The target was a putative bacterial pterin-4-alpha-carbinolamine dehydratase: MEEKLQQREIEEALGELPGWNYEGGYIRKEYITKNWKETVFLFNAIASLAEALWHHPDVELGYKRVLVKLQTHEVGGITKRDTELAKEIERLAGLILKR

The starting binder was an antibody Fv: VH: EVQLVESGAEVKKPGSSVKVSCKASGDTSSYYIISWVRQAPGQGLEWMGGIFPWIGIANYAQKFQGRVTITADESTSTAYMELSSLRSEDTAVYYCARRPLGRHLDLALAYAMDVWGQGTTVTVSS VL: QSALTQPASVSGSLGQSVTISCTGSSSNIGIDDYVSWYQQHPGKAPNLMIYDTNRASGVSNRFSGSKSGNTASLTISGLQAEDEADYYCSSSPLLGDMVFGGGTKLTVL

Modelled complex:
Amino acid sequence: MEEKLQQREIEEALGELPGWNYEGGYIRKEYITKNWKETVFLFNAIASLAEALWHHPDVELGYKRVLVKLQTHEVGGITKRDTELAKEIERLAGLILKR
Amino acid sequence: EVQLVESGAEVKKPGSSVKVSCKASGDTSSYYIISWVRQAPGQGLEWMGGIFPWIGIANYAQKFQGRVTITADESTSTAYMELSSLRSEDTAVYYCARRPLGRHLDLALAYAMDVWGQGTTVTVSS
Amino acid sequence: QSALTQPASVSGSLGQSVTISCTGSSSNIGIDDYVSWYQQHPGKAPNLMIYDTNRASGVSNRFSGSKSGNTASLTISGLQAEDEADYYCSSSPLLGDMVFGGGTKLTVL
């Protein structure tokens, strides 16, 4: 079982994650895309990665945007699984959202 | 049990290309990343790049950007690494390795390469 | 010039313990969280020994890994002749720049 991170630890992790913030019990980032095709592709890539790591975000889709929100429900907070998945999502998005 | 089997040794001339295959066998129901690592004679391990096969997204080490292409064919469970504009310095053993992913996996294991191919010797000479 | 620094060689006598260090720079999150160790015998592919502080499947309990600050350590106790090999540490994100240490040749005396 992963341990819940303290506020200081969350902020330290977010310091390495441009555009991610801690809000409403989640760490979260909204990705802006060029068009619907890129939105769907980014979402599917994130969903596939999350399934492969067996850690699932809450995701909201809109036209040209993907909002990713992470927490660990089992502990009611943020764990290392959340911050590690955020890092991997950020890297994956960087490869997909070239420009 | 997963095994990675690479294609056979190759002898190449400078300026040509080589394409090495890496076929995964065993339990293929799990997600995994395929990484490519080379080792020149008497030298250490050098990462070249890797791929999420089920997404089809690859990333490359800066040193090889523009010369290396990594692809995957999910229908045959095979990954490929192609290195172009070969030079004598590219003489090395080329390994593929698996990074496992999965539901009951210790997260730290996902950041390791737990299965390696046997290596493909590529010799570049005139 | 590896971002992870290992000694070029270490040696120990049969039955002794040795420790191989792997030192990174002042790290971002990806570098410091999970260091893995690989053993490579001549002519063979590398073999995973340690991931973070856990032994890989089938690895003798004579092998242990630890991490303190920016340094990971591989300790091999009860040295045996077959432990003579090259040892590499590594750290990386899942699909980003993976870095290996320069390798350490272990000689068993």

Residues are numbered sequentially along each chain. Binder residues carry VH or VL, and those without a prefix belong to the target. Every structure and outcome here came from computation, and nothing was measured.

The site was largely helical. Its hydrophobic surface included F41, A45, L49, A52, L53, L92 and L95, and its charged residues included K80, R81, E84, K87, E88 and R91. In the starting model, CDR-H2 covered much of the hydrophobic part. In CDR-H3, VH G102 formed a backbone-to-backbone hydrogen bond with A52, and VH Y111 hydrogen-bonded to E84 and E88. The VL loops reached L53, K80, E88 and R91.

## Mutant 1: VH 31, 54 and 55

Together, VH Y31->H, VH W54->F and VH I55->M were computed to be strongly unfavorable relative to the start, which remained the current lead. VH Y31 had rested against E51 and A52, VH W54 against A52, and VH I55 against A45 and S48. The mutant could not be placed reliably, so its contacts were unknown. Altering three contacts along one helix may have spoiled the fit, but no single substitution could be blamed.

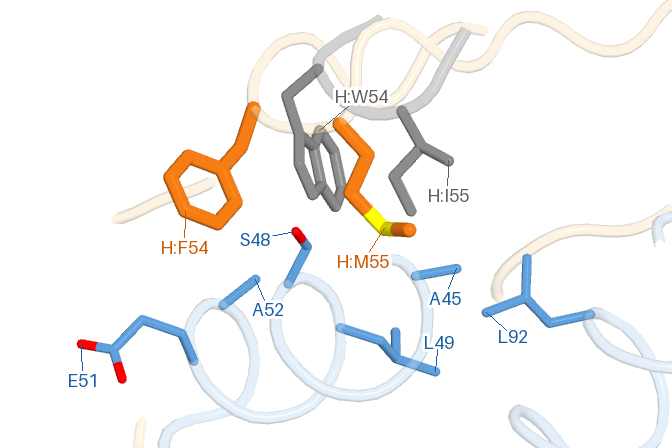
VH I55->M and VH W54->F near A45, S48, A52 and L92, with old side chains gray, new ones orange and target residues blue. These views use one predicted model apiece and draw its polar contacts as dashes; only those that persist from model to model count as bonds in the text.

## Mutant 2: VL 34

VL Y34->E, in CDR-L1, was computed to be unfavorable and was dropped. The tyrosine had packed against K80. The glutamate formed a salt bridge with that lysine but also lay close to E84, and VL K67 now approached K80. Like-charge repulsion and lost aromatic packing plausibly outweighed the new ion pair.

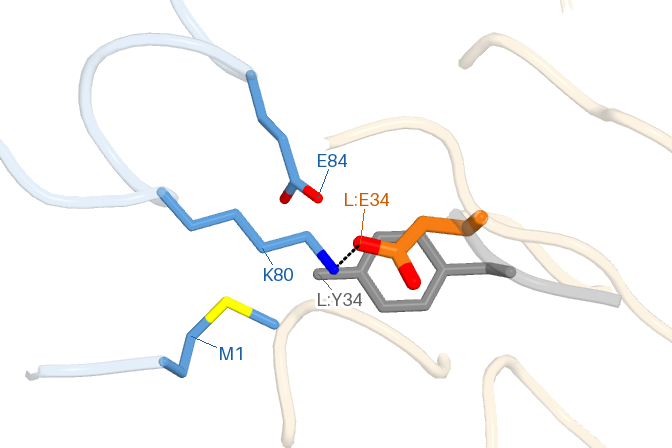
VL Y34->E beside K80 and E84.

## Mutant 3: VH 31, 57 and 105

The combination of VH Y31->V, VH I57->Q and VH L105->E was computed to be much less favorable than the current lead. VH I57 had sat among F41, L92 and L95, VH Y31 had covered E51 and A52, and VH L105 had only grazed R81. No dependable complex emerged. Putting a polar amide among three hydrophobic side chains was a likely cost, although the other substitutions may have contributed.

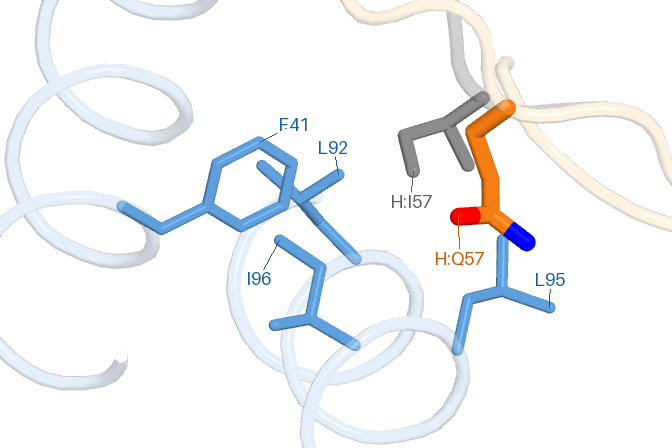
VH I57->Q with F41, L92, L95 and I96.

## Mutant 4: VH 55 and 103

Pairing VH I55->W with VH R103->L was computed to be highly unfavorable, so the starting design stayed in place. VH I55 had contacted the small residues A45 and S48, while VH R103 lay against the target's W54. The mutant's position was too uncertain to assign contacts. An indole may have been too bulky there, or leucine a poor replacement for arginine beside an aromatic ring.

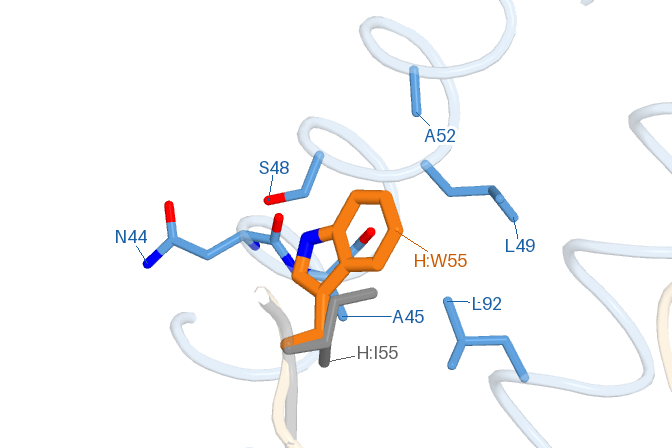
VH I55->W near A45, S48 and L92, with the mutant superimposed on the earlier design's pose.

## Mutant 5: VH 54 and 99, VL 32

VH W54->F, VH R99->K and VL D32->S were computed to be favorable, and all three entered the current lead. At VH 54, tryptophan had contacted A52, whereas phenylalanine contacted S48, and neighboring VH I55 gained L92. The other two positions made no consistent target contact before or after. The smaller ring may have let CDR-H2 settle better, but indirect effects of the accompanying substitutions could not be excluded.

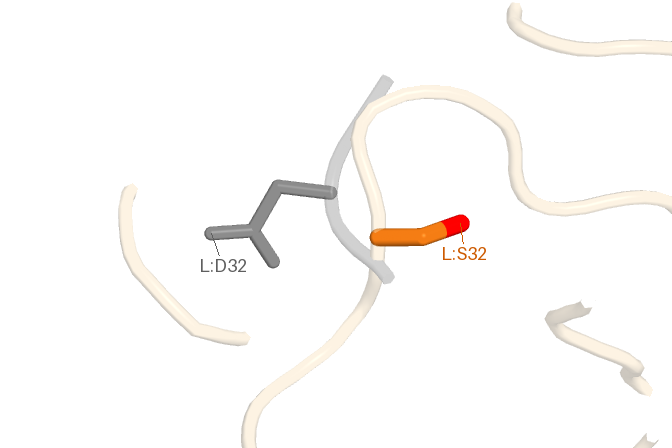
VL D32->S, with no target residue near enough to be drawn.

## Mutant 6: VH 57 and VL 34

With VH I57->P and VL Y34->R, binding was computed to be far less favorable, and neither was kept. Proline retained the contact with F41 but lost L92 and L95. VL R34 replaced packing against K80 and E84 with a salt bridge to E84. Elsewhere, a backbone hydrogen bond between VH H104 and R81 disappeared, as did the packing of VH Y111 against E88. Proline is short and constrains the backbone, so it probably covered the hydrophobic patch poorly, though its effect was not isolated.

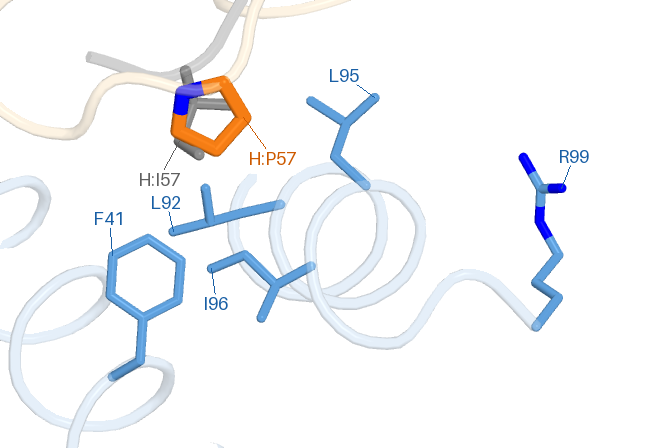
VH I57->P with F41, L92, L95 and I96.

## Mutant 7: VH 107 and VL 95

Two conservative substitutions, VH L107->V and VL L95->V, were computed to be strongly unfavorable and were discarded. VH L107 had packed against R81 and E84, whereas valine only brushed them and L53. VL V95 gained a backbone hydrogen bond to E88, but the one from VH H104 to R81 was lost. Charged side chains have aliphatic stems that offer packing surface, and reaching these from VH 107 may have required leucine's extra carbon.

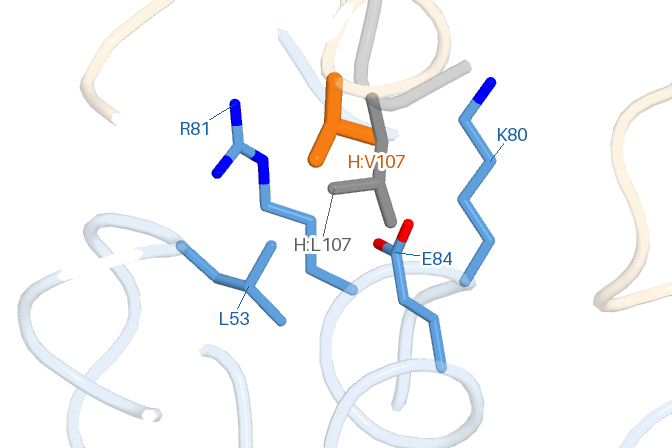
VH L107->V among L53, K80, R81 and E84.

## Mutant 8: VH 55, 59 and 102

The mutant carrying VH I55->W, VH N59->D and VH G102->D was computed to be very unfavorable against the current lead. VH W55 kept A45 but exchanged L92 for S48, and VH D59 still touched L95. VH D102 lost the glycine's backbone hydrogen bond to A52. VH R103 took over that bond and gained a salt bridge with E51, while VH Y31, VH F52 and VH F54 each lost packing. Adding bulk in two loops may have displaced them at a cost the new polar contacts could not repay.

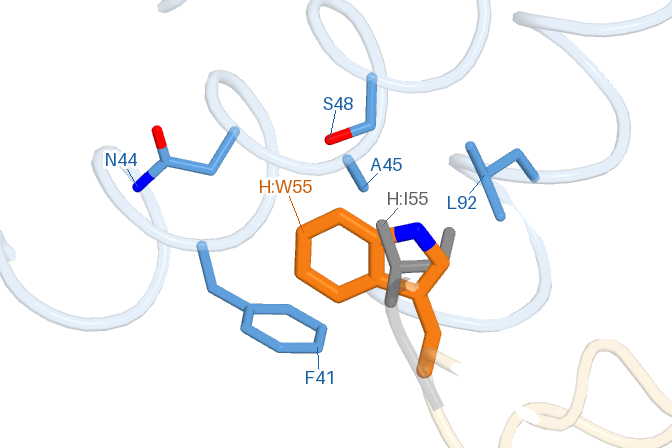
VH I55->W near F41, A45, S48 and L92.

## Mutant 9: VL 33 and 98

VL D33->K with VL M98->A was computed to be favorable, and this mutant became the current lead. VL D33 had formed salt bridges with K80 and K87 while sitting near E84. The lysine instead paired with E16 and lay near K87. Both charges therefore met attraction and repulsion, and the contacts did not clearly explain the gain. VL 98 had no persistent target contact in either form, but could have acted through the shape of CDR-L3.

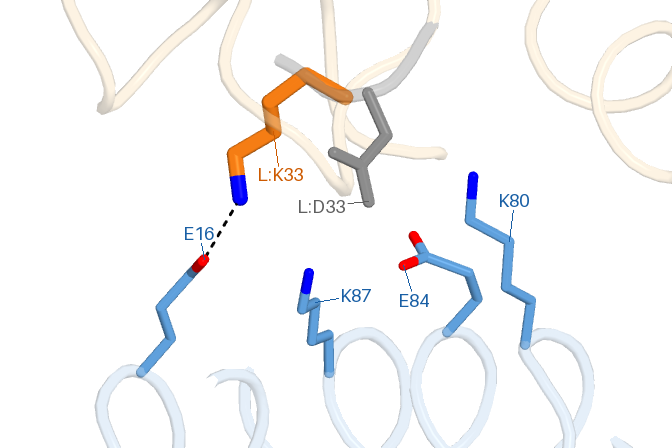
VL D33->K with E16, K80, E84 and K87.

## Mutant 10: VL 96

On its own, VL G96->V was computed to be unfavorable, so the glycine stayed. It had lightly touched R91, whereas valine found no lasting contact. VH N59 and VL L94 gained contacts with R91, but VH I57 lost F41 and I96, and VH F52 lost S48. A branched residue in CDR-L3 may have shifted the binder enough to loosen CDR-H2.

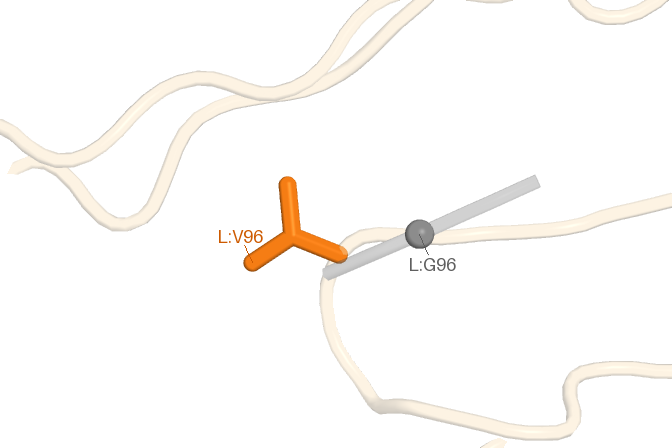
VL G96->V, with the old binder superimposed on the new pose and no target residue within drawing range.

## Mutant 11: VH 52

The single substitution VH F52->M was computed to be favorable and joined the current lead. Phenylalanine had contacted S48 and L49, and methionine kept only L49. Around it, however, VH F54 gained A52, VH I55 gained S48, and VH L101 gained L53. A flexible hydrophobic side chain probably let its neighbors approach the helix more closely than the rigid ring had.

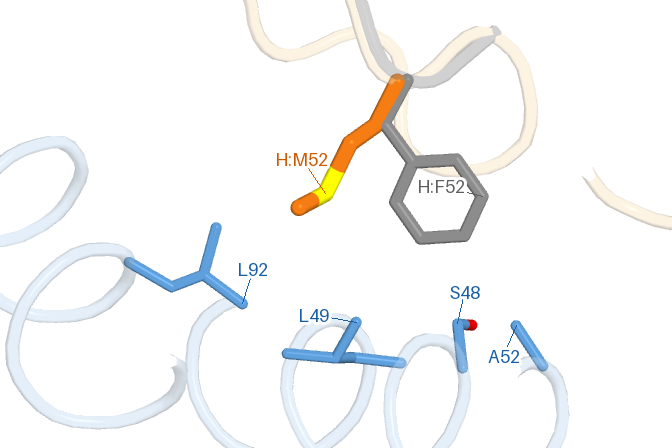
VH F52->M beside S48, L49, A52 and L92.

## Mutant 12: VL 93

VL P93->R was computed to be less favorable than the current lead. Both residues packed against R91, but arginine brought a second positive charge close to it, and VH L101 lost its contact with L53. Repulsion was a reasonable explanation, as was the loss of proline's restraint on CDR-L3.

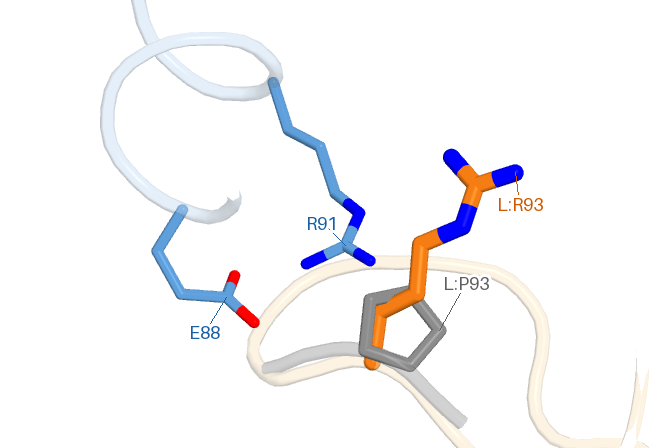
VL P93->R beside E88 and R91.

## Mutant 13: VH 52, 105 and 111

Combining VH M52->R, VH L105->F and VH Y111->E was computed to be highly unfavorable, and none was retained. VH M52 had rested on L49, VH L105 had skimmed E2 and R81, and VH Y111 had both packed against and hydrogen-bonded to E88. The prediction gave no trustworthy arrangement for the mutant. A charge facing L49 and a carboxylate facing E88 were both plausible liabilities.

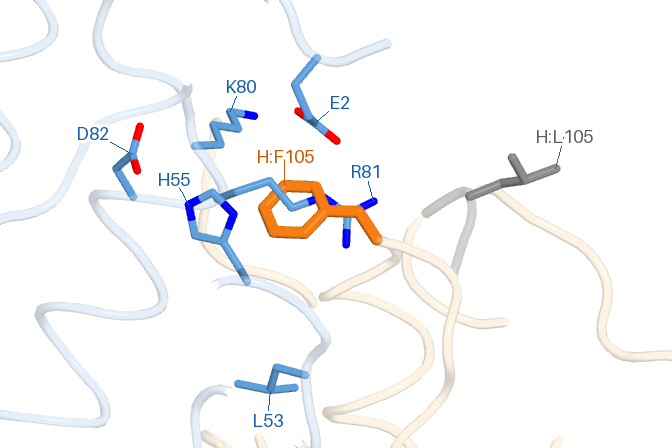
VH L105->F near E2, K80 and R81, with the mutant superimposed on the earlier design's pose.

## Mutant 14: VH 103 and VL 93

VH R103->F and VL P93->D were computed to be strongly unfavorable, leaving the current lead unchanged. VH F103 kept contact with the target's W54 and added R81, so its contacts showed no obvious defect. VL D93 still packed against R91 and formed a salt bridge with it, but lay close to E88. Either charge at VL 93 had thus met a like charge, and both removed the proline, although here the VH substitution might have shared the cost.

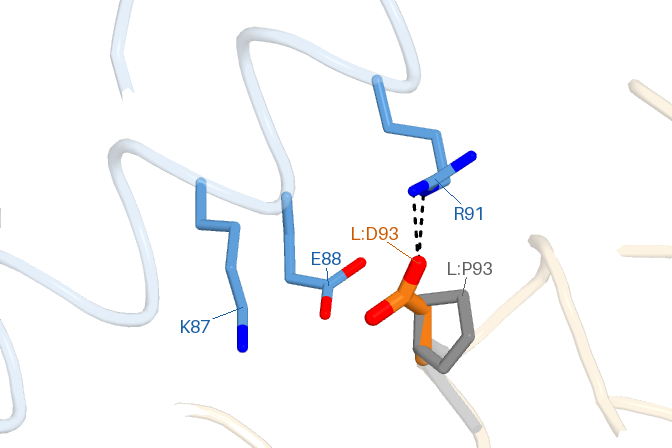
VL P93->D with K87, E88 and R91.

## Mutant 15: VH 52 and 103, VL 30

As a set, VH M52->S, VH R103->L and VL G30->N were computed to be far less favorable and were rejected. The binder adopted a different pose. VH 52 moved from L49 to F41, and VH 103 left the target's W54 for F43 and N44, with a backbone hydrogen bond to N44. VL 30 had no stable contact either way. Replacing two contacting side chains may have removed support for the original orientation.

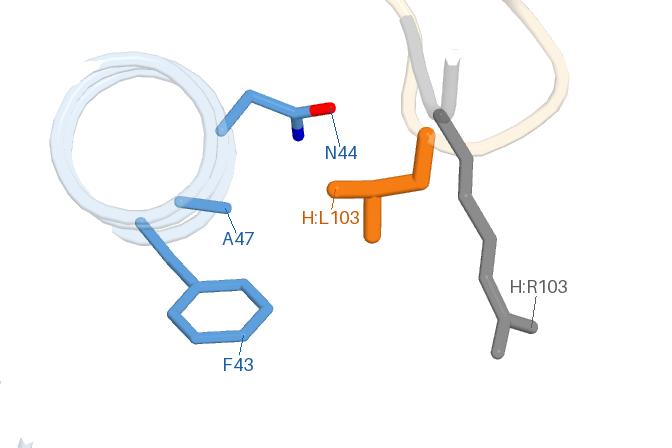
VH R103->L near F43, N44 and A47, with the old binder superimposed on the new pose.

## The resulting design

The best design carried VH F52->M, VH W54->F, VH R99->K, VL D32->S, VL D33->K and VL M98->A: VH: EVQLVESGAEVKKPGSSVKVSCKASGDTSSYYIISWVRQAPGQGLEWMGGIMPFIGIANYAQKFQGRVTITADESTSTAYMELSSLRSEDTAVYYCARKPLGRHLDLALAYAMDVWGQGTTVTVSS VL: QSALTQPASVSGSLGQSVTISCTGSSSNIGISKYVSWYQQHPGKAPNLMIYDTNRASGVSNRFSGSKSGNTASLTISGLQAEDEADYYCSSSPLLGDAVFGGGTKLTVL

It was computed to be far more favorable than the start, with a confidently predicted interface. Only VH F52->M had been tested alone, and the salt bridge between VL K33 and E16 was not among the final contacts.

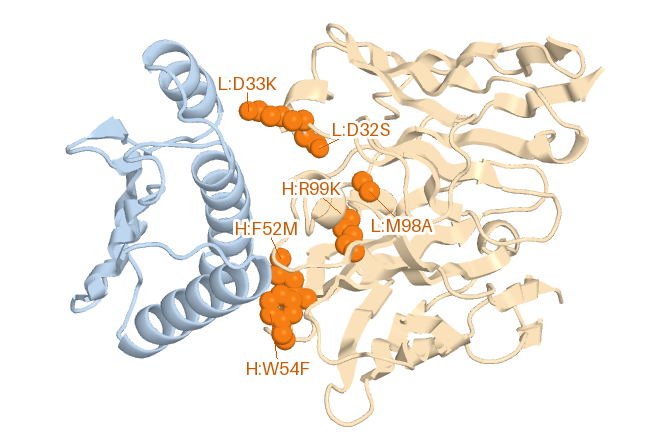
The final complex, with the target pale blue, the binder pale orange and side chains differing from the start as orange spheres.

The predictions favored hydrophobic side chains of moderate size across CDR-H2: flexible VH M52 on L49, VH F54 on S48 and A52, VH I55 on A45 and S48, and VH I57 among F41, L92, L95 and I96. They favored keeping aromatic VH Y31 over E51 and A52, VH L101 on A52 and L53, VH R103 against the target's W54, and the backbone hydrogen bonds from VH G102 to A52 and VH H104 to R81. The charged helix was best served by mostly uncharged partners, with VH L107 reaching R81 and E84, VH Y111 and VL L94 engaging E88, and VL P93 against R91.

The predictions disfavored glutamate at VL 34, arginine at VL 93 and valine at VL 96. Within combinations, they also disfavored polar residues at VH 52 or VH 57, proline at VH 57, tryptophan at VH 55, a shorter VH 107, and the replacements tried at VH 102 and VH 103. On this surface of mixed charges, they generally favored preserving close packing over adding a salt bridge.